Student: The target is the TNF receptor-associated factor 2-like protein of Paramuricea clavata.

Target sequence: MCAKLYMNGDGFGKGSHLSLFFVVMKGDYDALQTWPLQKKITMMLLDQGNGDHMIDAFNSDPQSSSFQRPKSDMNIASGSPLFMPLGSLNNRQYIKDDVMFIKIIVD

Starting nanobody, numbered sequentially: QVQLQESGGGLVQPGGSLRLSCAASGDISSIHYMGWYRQSPGKQRELVATILEGDRTQHVYSVKGRFTISRENAKNAWYLQMNSLKPEDTGVYYCHAELLDRGDSWGQGTQVTVSS

Predicted starting complex, target first:
Amino acid sequence: MCAKLYMNGDGFGKGSHLSLFFVVMKGDYDALQTWPLQKKITMMLLDQGNGDHMIDAFNSDPQSSSFQRPKSDMNIASGSPLFMPLGSLNNRQYIKDDVMFIKIIVD
Amino acid sequence: QVQLQESGGGLVQPGGSLRLSCAASGDISSIHYMGWYRQSPGKQRELVATILEGDRTQHVYSVKGRFTISRENAKNAWYLQMNSLKPEDTGVYYCHAELLDRGDSWGQGTQVTVSS
């Protein structure tokens, strides 16, 4: 898997929001997995101050091609075009010393 | 390849409600996400709401709690239910499709006017 972060947004979030997406990637053990994936995806932008992280979570959609067995290197991304408004980036210490942290939990 | 047609706009008093519809035709299976934008006179077009996989929805703050995006798969139709309308909601509302190949399609727009 991988994550895609768009600092100026993507798709519906472009220009207004930070967008964050999860991508299923082709792997050597795909034949041993159960498809479509049925997982909970939690995506976090860490607050490096008081721990008031920005969190979005969703269950995988078994009807979506994003969660089927990959036929190419990467499936279509899924996630949150409107993960966080750009005007909110300064409300917490999401960026500290030009560094930010993204945490992805797949259950 | 995907054609979108909005309907349901009109004149309504403040506090009133409208339901916008977006009918899609053509290559429906190529649609990834759908959304609604609006454009007030003299302003840039702005996002209102989007509906994602699994019927997850996201709304901009200014309409959260008042507007609801939804879809009806049997009719290849998407809706924007607009409640508690305010004069600042006045504008042309556009349906927008983001396609799996990263292309997009826009409707022609439907006018919403909130005025006494």

Tutor: Every structure and outcome here is computed, and no affinity is measured.

Student: The first step is M34L+R56L. Binder M34 grazes target F12, while R56 rests on F58 and hydrogen-bonds to the G79 backbone. Does the variant gain or lose affinity?

Tutor: It loses a great deal of predicted affinity and cannot be placed reliably. Leucine cannot make arginine's side-chain hydrogen bond, which may matter, though M34L could contribute.

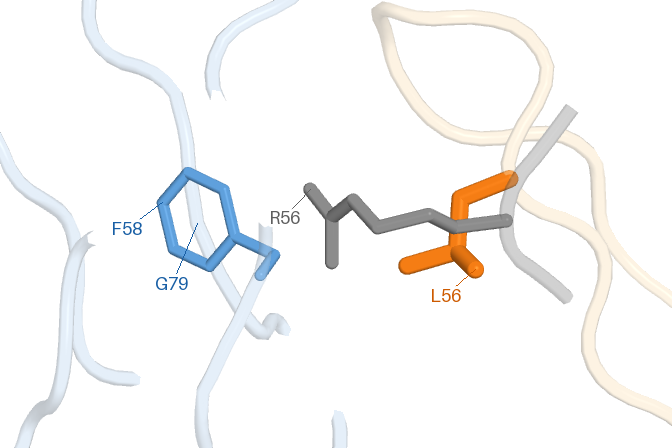
R56L near target F58 and G79, with the old side chain gray, the new one orange and target residues blue. Each close-up shows one of several predicted models, with close polar atoms joined by dashes; the text follows the consensus of the predictions, so the two can differ.

Student: Assume H32N is introduced in CDR1, where histidine lies against target I76. Is binding predicted to drop?

Tutor: Yes, and the pose becomes uncertain. Asparagine probably covers the greasy isoleucine less well than a ring does.

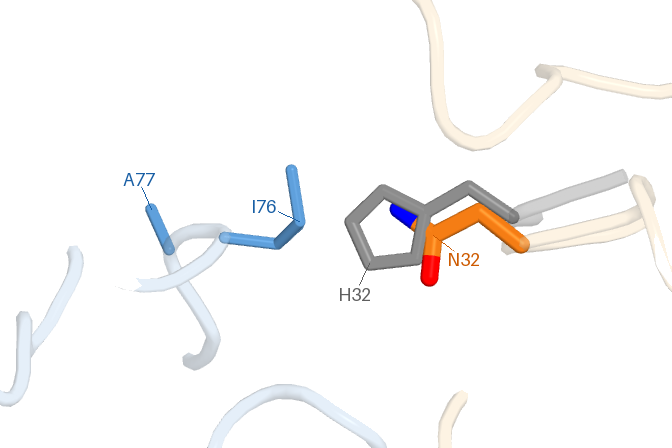
H32N beside target I76 and A77.

Student: In CDR2, T50 touches target F12 and the G54 backbone hydrogen-bonds to D61. Does T50H+G54S retain less affinity than the incumbent, our best design so far?

Tutor: Yes, far less is predicted, with no dependable pose. Histidine may crowd F12, or serine may strain a backbone shape suited to glycine.

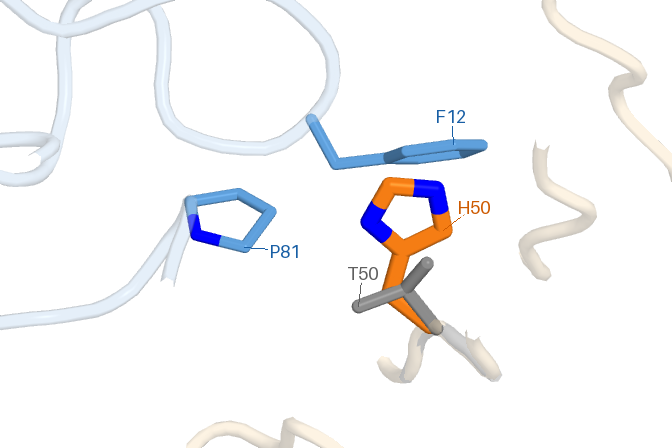
T50H, laid onto the earlier design's pose, near target F12 and P81.

Student: Binder Y33 contacts target F12 and P81, and R102 forms a salt bridge with D10. How would Y33S+R102N change engagement?

Tutor: Modelled engagement weakens sharply, leaving the placement unclear. An aromatic surface and a charge pair go together, so neither loss can be singled out.

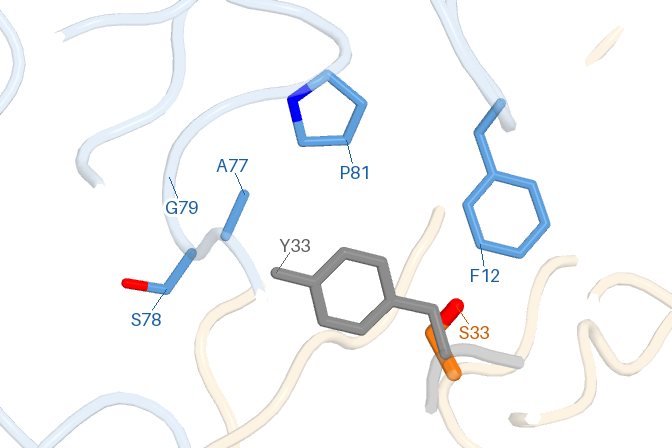
Y33S among target F12, S78 and P81.

Student: L52 in CDR2 leans on target P81. Is L52T worse at binding than the incumbent?

Tutor: Yes, it is predicted to be worse, and no convincing pose emerges. Shorter, more polar threonine probably fits the proline ring poorly.

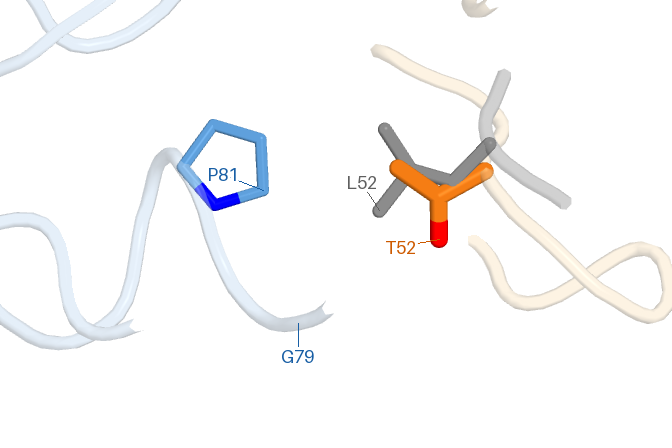
L52T near target G79 and P81.

Student: Is Y33A+L100M a better binder? Y33 meets target F12 and P81, and L100 in CDR3 meets I76.

Tutor: No, it is predicted to be poorer, with an unsettled pose. Both variants lacking the ring at 33 suffer, suggesting that it matters, although each carries a second replacement.

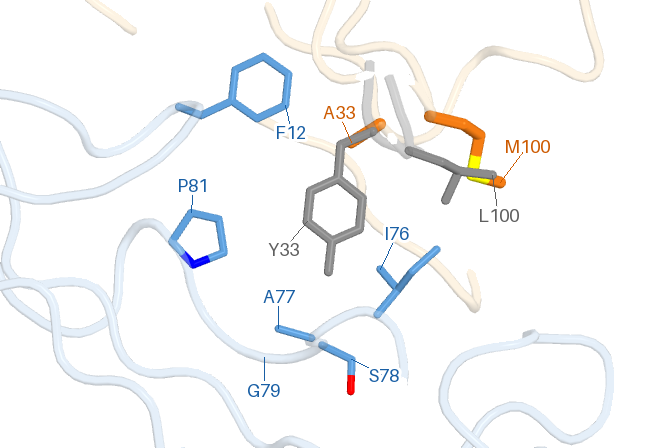
Y33A+L100M with target F12, I76 and P81.

Student: Binder M34 brushes target F12. Q58 hydrogen-bonds to S80 and the L82 backbone, and also presses against L82. Tell me whether M34E+Q58L gains or loses affinity.

Tutor: It loses heavily in the prediction and has no trustworthy pose. Leucine lacks glutamine's hydrogen-bonding amide, and glutamate may put a charge where the nanobody usually buries a side chain. Either could be responsible.

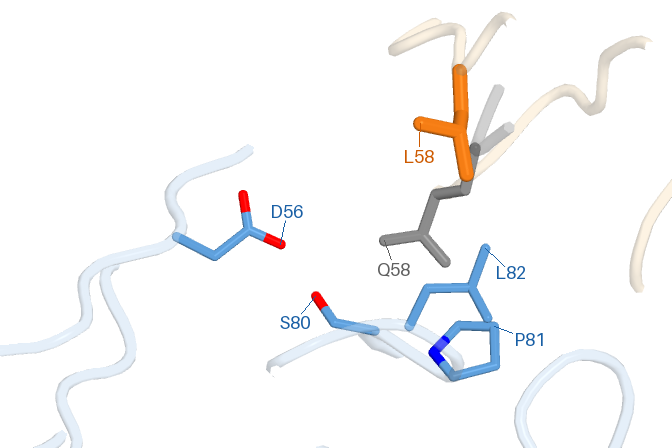
Q58L near target S80, P81 and L82.

Student: Assume L52V+H96Y, where L52 contacts target P81 and H96 in CDR3 contacts F12. Is binding predicted to drop?

Tutor: Yes, steeply, and the arrangement is unresolved. Valine may fall short of P81, as threonine might, while tyrosine may be too bulky beside F12.

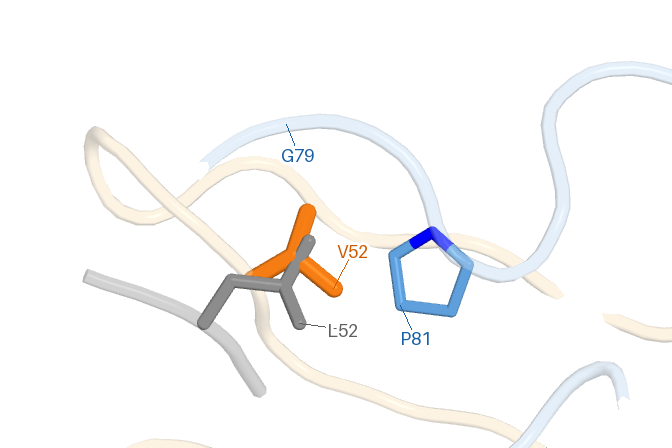
L52V next to target G79 and P81.

Student: Binder T50 sits against target F12. Does T50V retain less affinity than the incumbent?

Tutor: No, it is predicted to hold more, and becomes the incumbent. V50 keeps the contact, and binder E98 is no longer close to the like-charged D10. Exchanging a hydroxyl for a methyl preserves the shape and probably suits the nonpolar ring better.

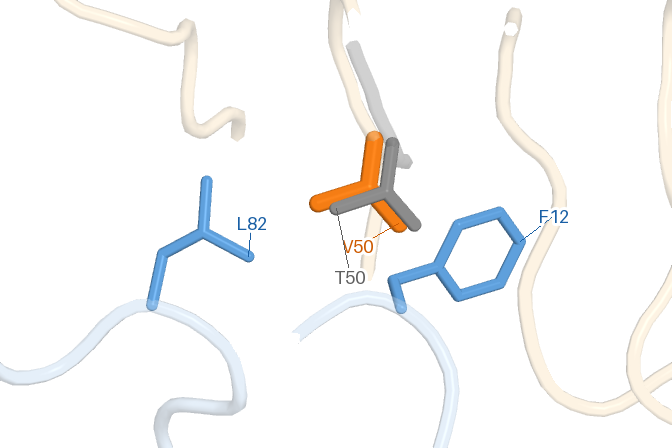
T50V with target F12 and L82.

Student: In this incumbent, M34 grazes target F12, and L100 only brushes S65 and I76. How would M34V+L100E change engagement?

Tutor: It strengthens predicted engagement, so both carry forward. V34 still hardly reaches F12, but E100 hydrogen-bonds to S65 and settles against I76. Glutamate's polar tip and carbon stem plausibly suit that mixed patch, though the pairing prevents crediting it alone. The gain comes despite E98 nearing D10 again.

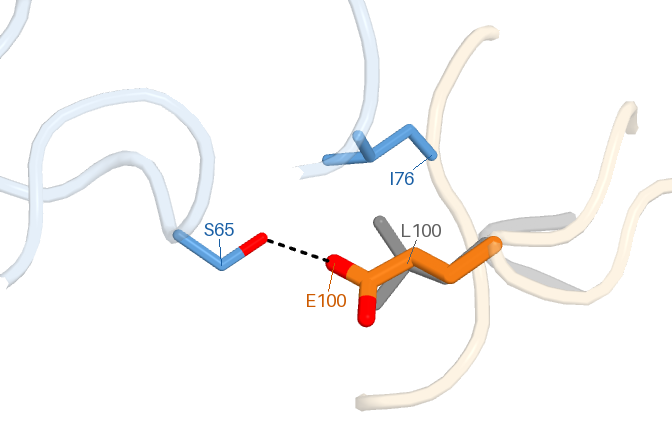
L100E beside target S65 and I76.

Student: E53 in CDR2 touches target D61 and S78, and hydrogen-bonds to S78. Is E53D worse at binding?

Tutor: No, it is computed to be better and becomes the incumbent. D53 keeps the hydrogen bond without pressing on D61, so shortening it may ease repulsion between the acids. Binder R56 also gains a hydrogen bond to S78, and Q58 now lies against S80.

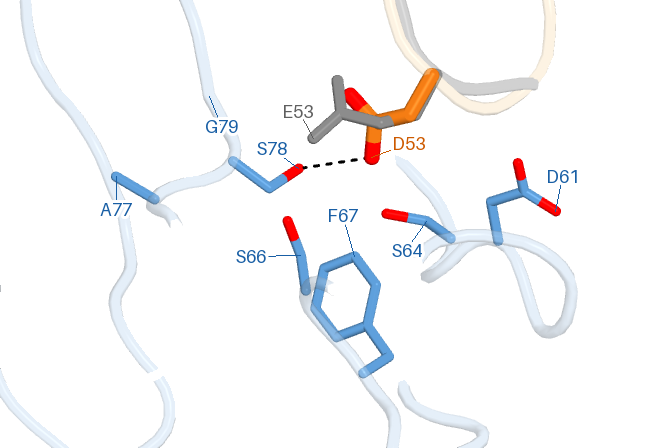
E53D among target D61, S64 and S78.

Student: Binder Y33 rests on target F12 and P81, and H96 on F12. Is Y33W+H96K a better binder than the incumbent?

Tutor: Yes, the prediction favors it, and both replacements stay. W33 keeps tyrosine's partners and adds F21 and S78, while K96 still contacts F12. The larger ring probably fills this largely nonpolar patch more fully, but lysine may share the credit.

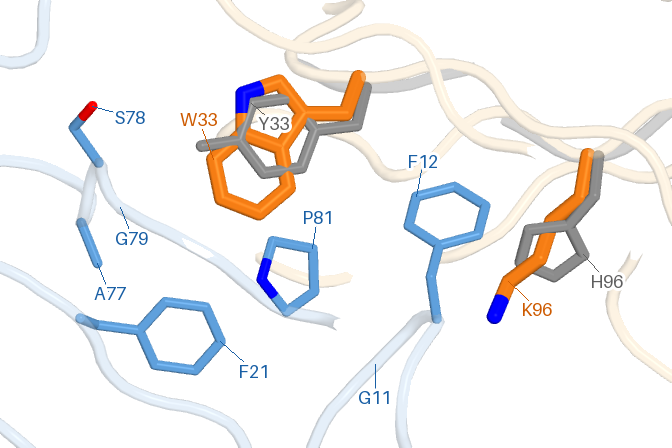
Y33W+H96K with target F12, F21, S78 and P81.

Student: Binder V50 contacts target F12, and R102 by now only skims D10. Does V50L+R102T gain or lose affinity?

Tutor: It loses predicted affinity, so the incumbent stays. L50 reaches P81 and L82 as well as F12, while T102 has no lasting contact. Leucine may overfill the space, or arginine's charge may help even from a distance. Extra contacts do not guarantee a gain.

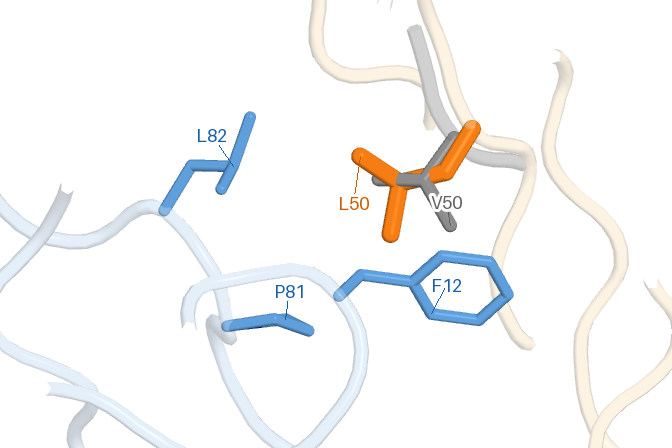
V50L near target F12, P81 and L82.

Student: Assume L52R replaces the leucine against target P81. Is binding predicted to drop?

Tutor: Yes, greatly. R52 still touches P81 and adds a salt bridge to D56 and a hydrogen bond to the G79 backbone, while binder D53 meets S64. However, binder R56 loses its own bond to G79, and E100 leaves I76. The arginine seems to disturb established contacts, though these changes hardly explain so large a fall.

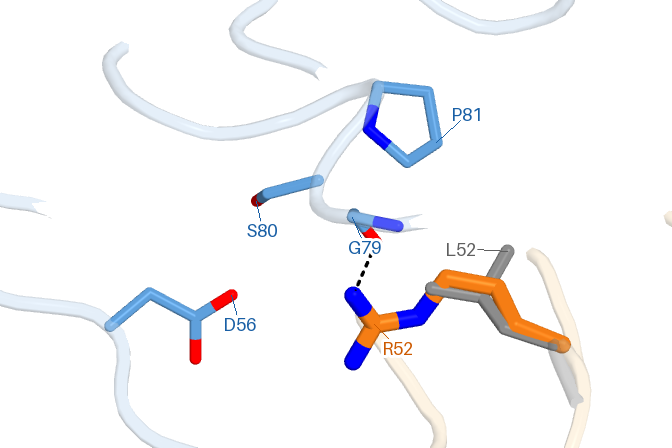
L52R with target D56, G79 and P81.

Student: Binder G54 bonds to target D61 through its backbone. Does G54T retain less affinity than the incumbent?

Tutor: Yes, it is predicted to retain less. T54 keeps that bond and adds contact with D61, but binder D53 now presses against the same acid, and R56 loses its bond to S78. A side chain here may distort the loop, which would also fit the variant containing G54S.

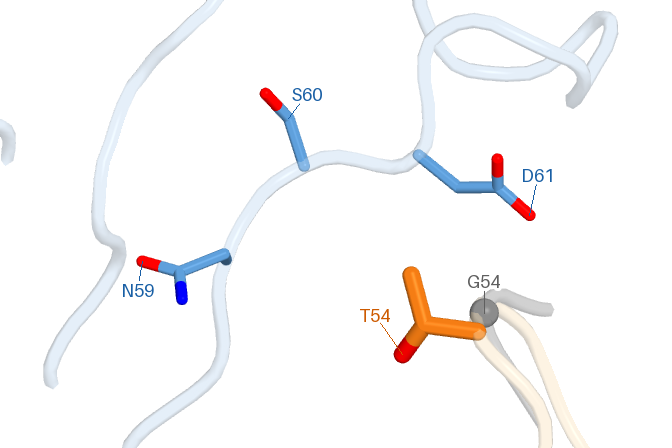
G54T near target N59, S60 and D61.

Student: Binder H32 lies on target I76 and now hydrogen-bonds to the A77 backbone, and L52 rests on P81. How would H32M+L52W change engagement?

Tutor: Predicted engagement weakens severely, and no reliable pose remains. Methionine lacks histidine's ring and hydrogen-bonding nitrogens, and tryptophan may be too large beside P81. Their effects cannot be separated.

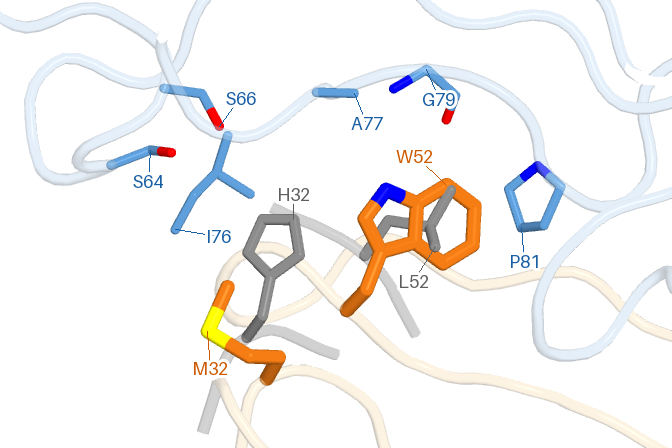
H32M+L52W with target I76, A77 and P81.

Student: Which design comes out best overall?

Tutor: The one carrying Y33W+M34V+T50V+E53D+H96K+L100E. It is predicted to bind far better than the starting nanobody, with a confidently modelled interface.

Final sequence: QVQLQESGGGLVQPGGSLRLSCAASGDISSIHWVGWYRQSPGKQRELVAVILDGDRTQHVYSVKGRFTISRENAKNAWYLQMNSLKPEDTGVYYCKAELEDRGDSWGQGTQVTVSS

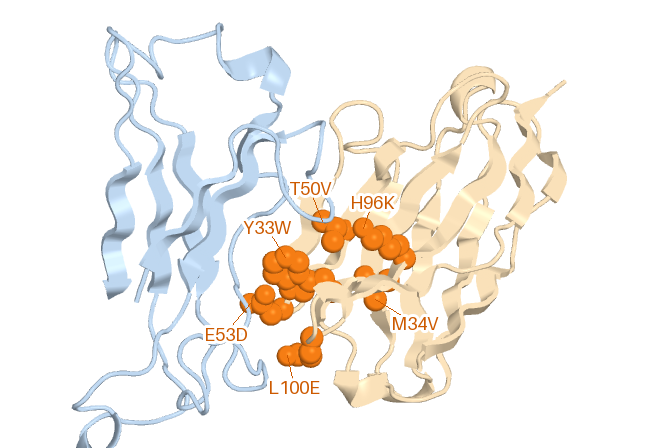
The whole final complex, with the target pale blue, the binder pale orange and side chains that differ from the start as orange spheres.

Student: What does this target want from a binder?

Tutor: The predictions favor close nonpolar packing around target F12 and P81. Binder W33 spans both, and framework Y37 and L47 join V50, K96 and the stem of E98 around F12. A large aromatic appears to suit 33, and a small nonpolar side chain suits 50. Leucine is preferred at 52, where every smaller, larger or charged alternative fares worse, alone or paired.

Around that core, the predictions favor hydrogen bonds to the target's loops: H32 to A77, D53 to S78, the G54 backbone to D61, R56 to S78 and G79, Q58 to S80 and L82, and E100 to S65. H32 and E100 also cover I76.

They disfavor shrinking 33, giving 54 a side chain, bringing an acid against target D61, and trading the polar groups at 32, 56 or 58 for nonpolar ones, although much of that evidence comes from paired replacements. Even a new salt bridge can accompany weaker predicted binding when established contacts are lost.